# Fitting a minibinder to a Flavobacteriaceae four helix bundle protein

The surface our binder covers is a long helical face of a four helix bundle protein from Flavobacteriaceae. Leucines, a phenylalanine, a tyrosine and a methionine make its middle greasy, while polar and charged groups line the edges. All structures here are computer models, and every change in binding is predicted from them, not measured.

Target sequence: MYTFSFEKLEVWQNSRMFILDIYKLTSKFPSNELFGITSQIKRSSSSIATNIAEGTSRNTNKDKAHFLTISYSSAMETLNNLIISKDLKHLSENE

Starting binder, 87 residues: MSLEEILEKLEEIIEELEELFEEFFEEDDEEAEEIIAIYFKKAEDPEELKEIFKTAVAKYRDKPGAIVAIVRNLVKKFKKFVEEYKQ

Predicted complex (target, then binder):
């Protein structure tokens, strides 16, 4: 069975599990956020893993840096949206 | 899962990404790091941090040591925001 090299990376595996955690977390958000903050957090968290896979499969350091920096930008967006979700009371501090 | 637990997982991913960058680019650029630190001191919230990061990466795209410095400063500032937000 063939396994892509990025699948062996702990950071990719952790970013994949993080997406599942985000989907589970946002399943509790009000349905009126389906195309709002829920969609935004899911997209940004998915982008972390996607761009790790893209970056690590590239041949040049310039291409690797490009995609890995997109992963960082997506992580920042995810952080920002988590903070907004708490401010909007979709998250309790104990959840 | 609590917000604190999710933030800790995101922080761990950010740190692991930093390690991955350092594996690919194994350089230090102390002059660039000094200039880059000034850029990142200006960030007052995570959205501003994201924009400063994007601008710095675009400017220093062809200097691997500078890219590593950018990532180091991002991680430092990210951790500071997480700590402040927990309070």

The binder's first helix runs along this face from target L82 and F18, past Y72, to L68 and A65. Its third and fourth helices cover the neighbouring strip, including target T69, M76 and L79. Below, target residues are called out as such, and all others belong to the binder. Each mutant is made from, and compared with, the working design, meaning the best so far.

## 1. E18Q and F21M

In the first helix, E18 has a backbone hydrogen bond with target Y72, and F21 lies across target A65, L68, T69 and Y72. Computed binding goes up, and both swaps enter the working design. Q18 keeps the bond, while M21 touches only target L68. A flexible side chain may fit more easily than the ring, or losing a charge may help.

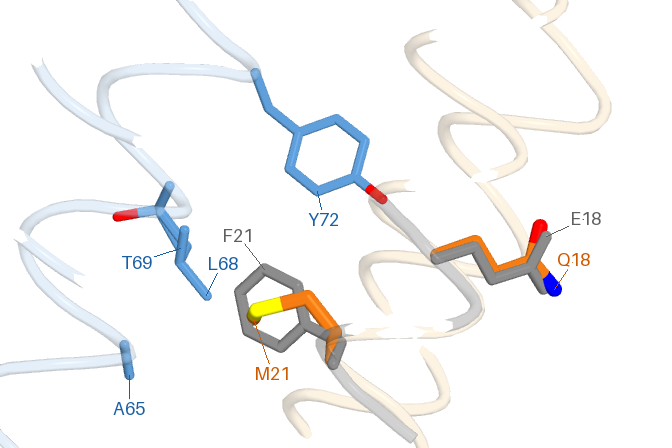
F21M and E18Q beside target A65, L68, T69 and Y72, with old side chains gray, new ones orange and target residues blue. Here and below, any dashes link polar atoms that lie close in one sampled model; the text follows the consensus of the predictions, so the two can differ.

## 2. L7I and F53E

L7 touches target L82, and F53, in the third helix, rests against target T69 and Y72. Computed binding goes down sharply. I7 shifts to target L79, and E53 hydrogen-bonds to target S73. That bond is probably poor compensation for replacing an aromatic ring with a partly buried charge.

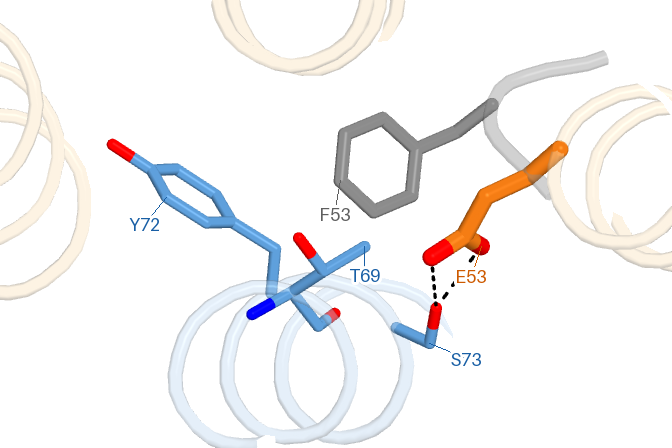
F53E with target T69, Y72 and S73.

## 3. I14R and V82D

I14 has a backbone hydrogen bond with target Y72, while V82, in the fourth helix, grazes target L79. Computed binding goes far down. The binder can no longer be placed reliably, so there are no new contacts to interpret. Charges may be hard to accommodate beside this greasy surface.

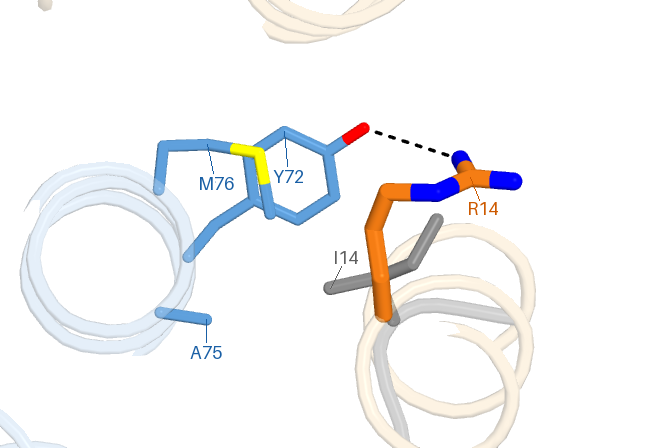
I14R near target Y72, A75 and M76.

## 4. E16A and L49Y

E16 touches target V11 and hydrogen-bonds to target N14; L49 leans on target M76. Here computed binding goes down. A16 still reaches target V11 but loses the bond, Y49 only brushes target M76, and K50 lets go of that methionine. Either the missing bond or the looser packing could be responsible.

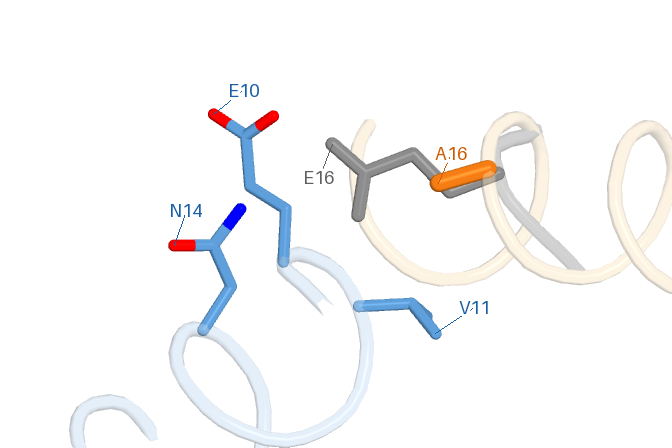
E16A opposite target E10, V11 and N14.

## 5. L3I and F78Y

L3 meets target L82 and K86, and F78, in the fourth helix, covers target M76 and L79. Computed binding holds about level, so the working design stands. I3 retains target K86, and Y78 keeps the old ring's partners, which suggests there is room for a hydroxyl in this setting.

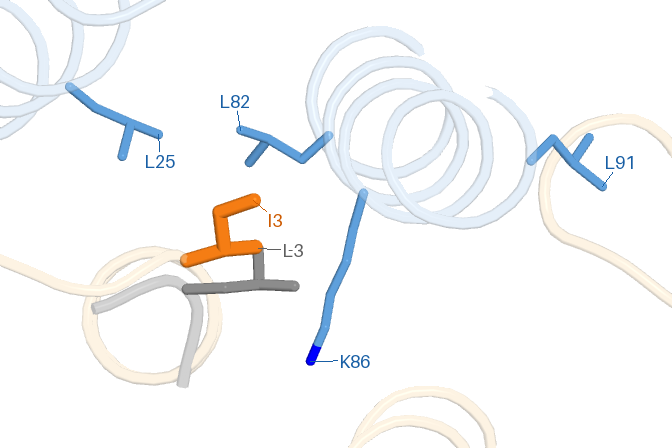
L3I among target L25, L82, K86 and L91.

## 6. F25Y and V71G

F25, in the loop after the first helix, contacts target N61 and A65; V71 sits against target Y72. There is little change in computed binding, and neither swap is kept. Y25 holds target A65, and G71 hardly reaches target Y72. New contacts from Q18 and M21 to that tyrosine may compensate.

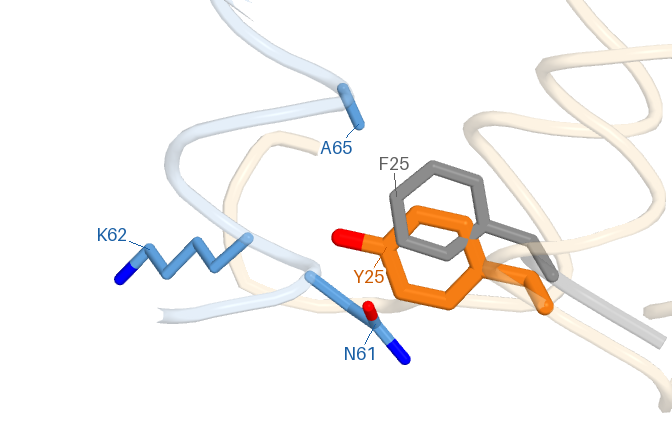
F25Y beside target N61, K62 and A65.

## 7. Q18H and L74R

Q18 has the backbone hydrogen bond with target Y72, and L74, in the fourth helix, bridges target Y72 and M76. Computed binding goes down steeply. H18 touches the tyrosine without the bond, R74 finds no stable partner, and P46 and L49 lose contacts too. Arginine plausibly disrupts the hydrophobic cluster, though the histidine may contribute.

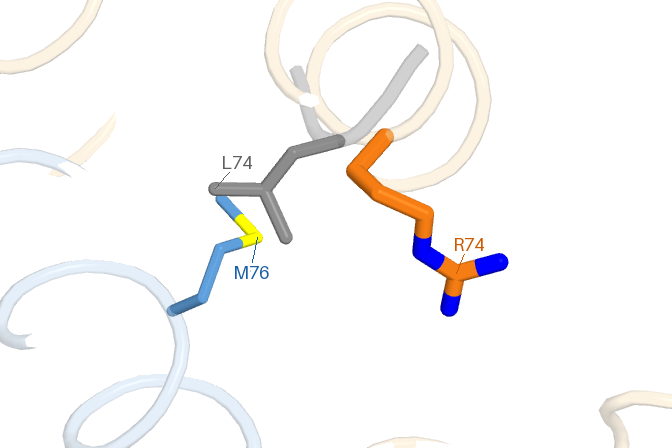
L74R near target M76, with the old binder superposed on the new pose.

## 8. L3E and Q18E

L3 lies against target L82 and K86, while Q18, bonded to target Y72, returns to its starting identity. Computed binding is essentially unchanged, and the working design stays. E3 moves to target L25, and E18 keeps the backbone bond. This hints that F21M mattered more in the first mutant, although L3E clouds the comparison.

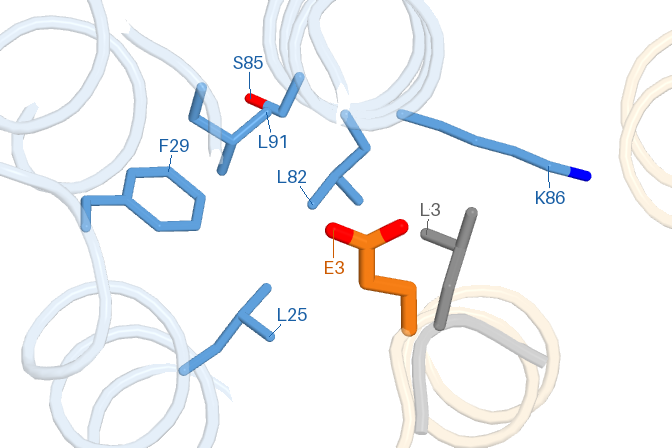
L3E with target L25, L82, K86 and L91.

## 9. M1G and K50E

M1, at the chain's tip, touches target D21, and K50 lies along target M76. Computed binding scarcely moves, and the swaps are left behind. G1 makes only glancing contact, while E50 still meets the methionine. That contact probably uses the side chain's carbon stem, which lysine and glutamate both offer.

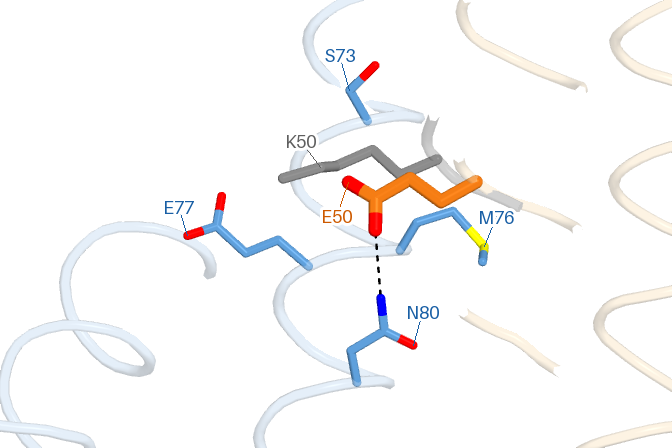
K50E beside target S73, M76, E77 and N80.

## 10. Q18N and P46Q

Q18 bonds to target Y72, and P46, early in the third helix, nestles against target L79, N80 and I83. With this pair, computed binding goes down. N18 preserves the backbone bond and Q46 loses target N80, but contacts appear elsewhere, so the cause is unclear. Proline's compact, rigid ring may suit this spot.

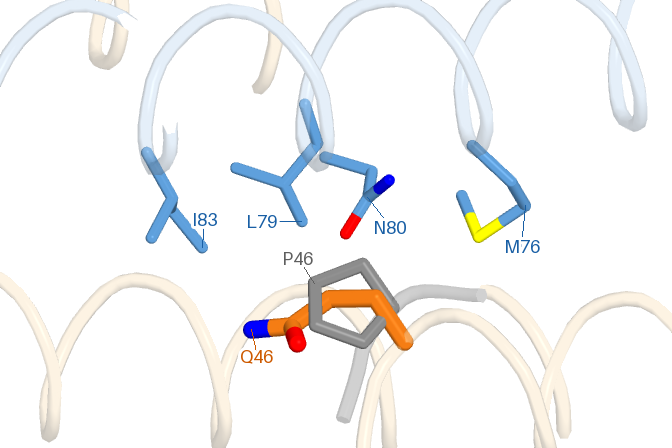
P46Q with target M76, L79, N80 and I83.

## 11. F53D and R61E

F53 covers target T69 and Y72, and the loop residue R61 skims target K62. Computed binding goes down a long way. D53 hydrogen-bonds to target S73, and E61 settles against target K62. The echo of F53E suggests that an acid cannot stand in for the ring, even with a new bond.

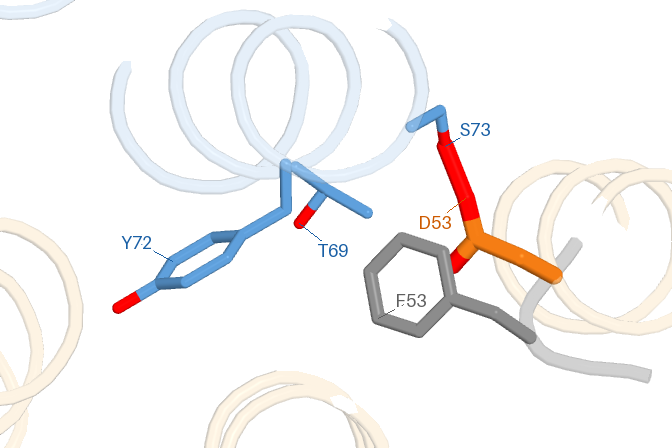
F53D facing target T69, Y72 and S73.

## 12. Y39E and E84K

Neither Y39, in the second helix, nor E84, in the fourth, has a lasting contact with the target. Computed binding goes up, and the working design takes both swaps. The new side chains also stay off the interface, while F25 gains target K64 and L20 loses target L68. These contacts do not explain the gain; an effect on the binder's own fold or charge distribution is possible.

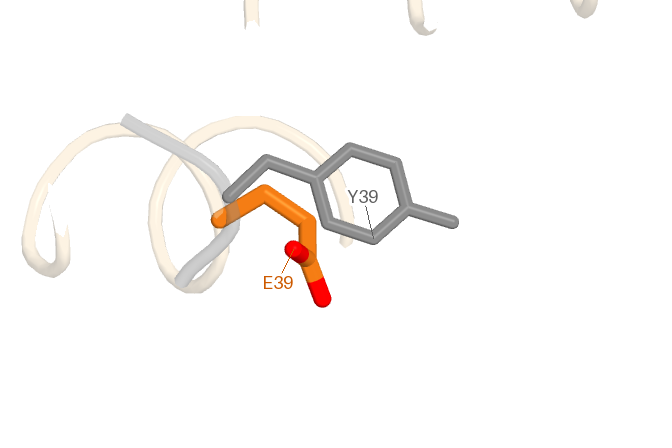
Y39E, with no target residue near enough to draw.

## 13. S2N and L10F

S2 touches target N94, and L10 sits among target F18, A75, T78 and L79. Computed binding goes down heavily. N2 adds target E95, but F10 loses target T78, and nearby I6 and K9 shed contacts. The ring is probably too bulky for the leucine's pocket and displaces this end of the helix.

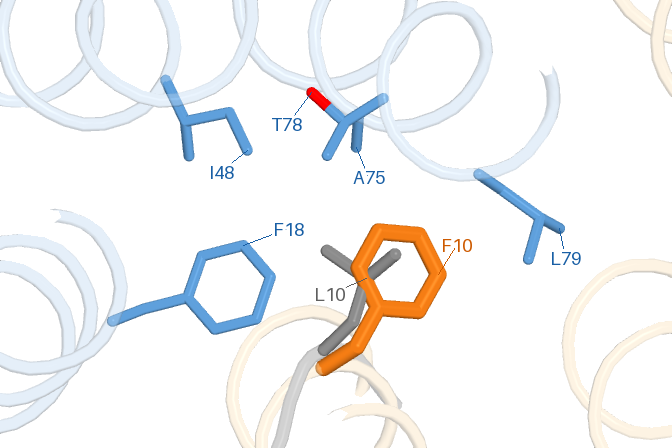
L10F among target F18, I48, A75, T78 and L79.

## 14. L3A and L17I

L3 contacts target L82, K86 and L91, and L17 reaches target I52 and Y72. Computed binding goes down. A3 retains only target L91, whereas I17 keeps its partners and adds target L68. Alanine may cover too little, or the β-branched isoleucine may sit less comfortably in the helix.

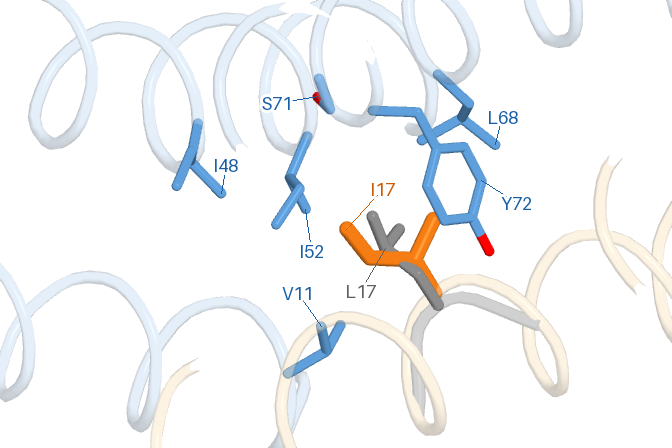
L17I with target V11, I52, L68 and Y72.

## 15. I14V and F25V

I14 touches target A75 and Y72, with a backbone hydrogen bond to the latter; F25 spans target N61, K64 and A65. Computed binding goes up, and both swaps are carried forward. V14 keeps only its packing against target Y72, and V25 nearly leaves the interface. However, L17, L20 and M21 gain target S71, L68 and A65 respectively, so smaller side chains may let the helix between them settle.

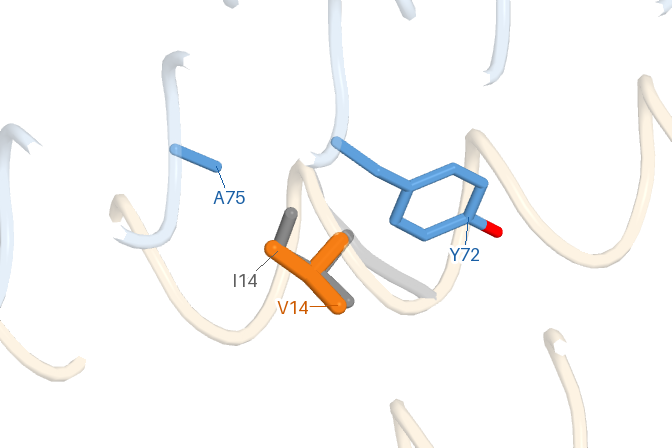
I14V beside target Y72 and A75.

## 16. V71R and F78Y

V71 touches target Y72, and F78 lies over target A75, M76 and L79. Computed binding goes sharply down. R71 reaches target Y72 and M76, Y78 is displaced to target I83, and the first helix loses contacts. Since F78Y was tolerated alongside L3I, suspicion falls on the long, charged arginine or on the combination.

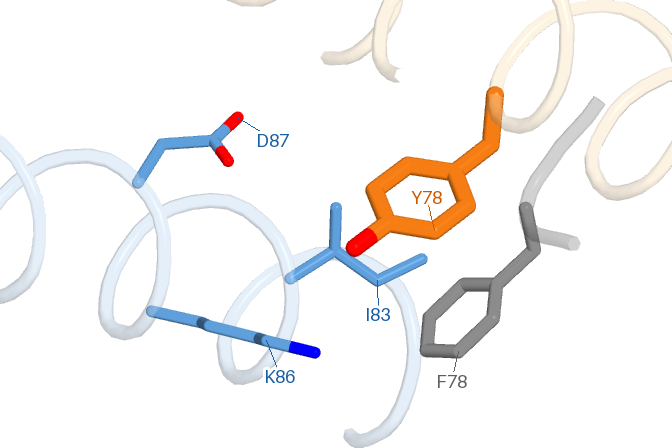
F78Y near target I83, K86 and D87, with the old binder superposed on the new pose.

## 17. E16H and F24Q

E16 touches target V11 and bonds to target N14, close to the like charge of target E10. F24 rests on target K64 and L68. Computed binding goes down for this mutant. H16 loses the hydrogen bond, and Q24 keeps a backbone bond with target N61 but gives up the ring's packing. Those losses apparently outweigh any relief of charge repulsion.

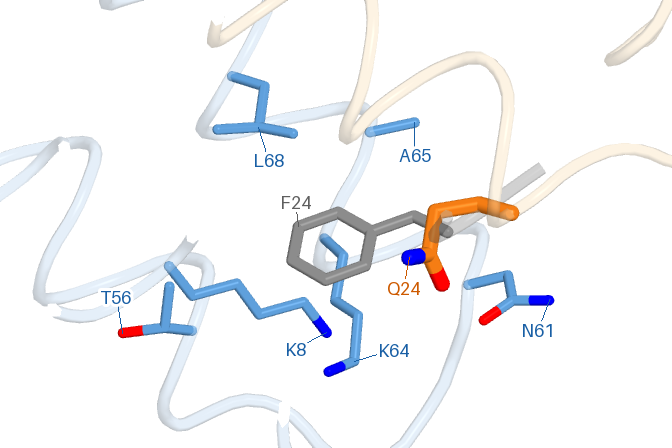
F24Q with target T56, N61, K64 and L68.

## 18. F53V and I67Y

F53 now contacts target T69, Y72 and M76, while I67 just reaches target T69. Computed binding goes down by a wide margin. V53 only skims the surface, Y67 finds target A65 and H66, and L74 loses target M76. Taken with the acidic swaps, this suggests that position 53 needs size as well as hydrophobicity.

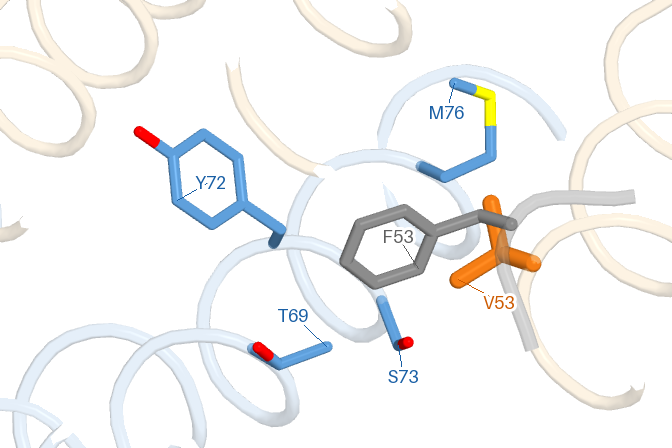
F53V opposite target T69, Y72, S73 and M76.

## 19. I13Y and F24I

I13 lies against target N14, S15 and F18, and F24 against target K64 and L68. Computed binding goes far down. Y13 stretches to target I48 and I52, and I24 keeps the ring's packing partners. Meanwhile L10 loses target A75, and E16 and L17 lose target V11, so the tyrosine may be wedging the helix out of place.

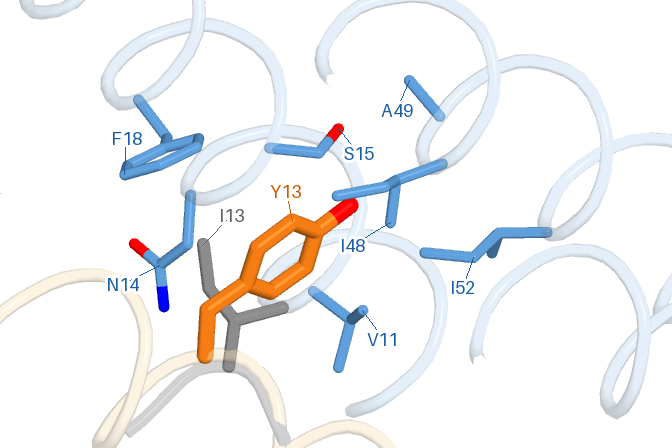
I13Y among target N14, S15, F18, I48 and I52.

## What this target wants from a binder

The best design is mutant 15, carrying I14V, E18Q, F21M, F25V, Y39E and E84K. Its computed binding is far above that of the start, and its interface is modelled with confidence.

Final sequence: MSLEEILEKLEEIVEELQELMEEFVEEDDEEAEEIIAIEFKKAEDPEELKEIFKTAVAKYRDKPGAIVAIVRNLVKKFKKFVEKYKQ

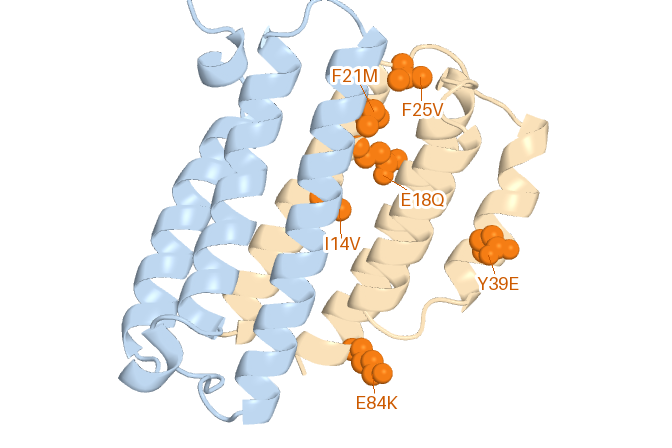
The whole final complex, with the target pale blue, the binder pale orange and side chains changed from the start as orange spheres.

Because the swaps came in pairs, the preferences of single positions are inferences. The predictions favor a hydrophobic cluster around target Y72, M76 and L79, built from a large ring at 53, leucines at 49 and 74, and an aromatic at 78, with proline at 46 alongside. On the first helix they favor aliphatic side chains of modest size: L10 and I13 against target F18, V14 and L17 against target Y72, and M21 against target L68. E16, bonding to target N14, and F24, covering target K64 and L68, also appear worth keeping.

Positions 1, 25 and 50 look more forgiving, and the charged residues at 39 and 84 are favored as a pair despite lying off the interface. The predictions disfavor charge at 14, 53, 71 and 74, aromatic bulk at 10 and 13, and a small side chain at 53. Above all, they favor preserving the central nonpolar fit over trading it for a new hydrogen bond.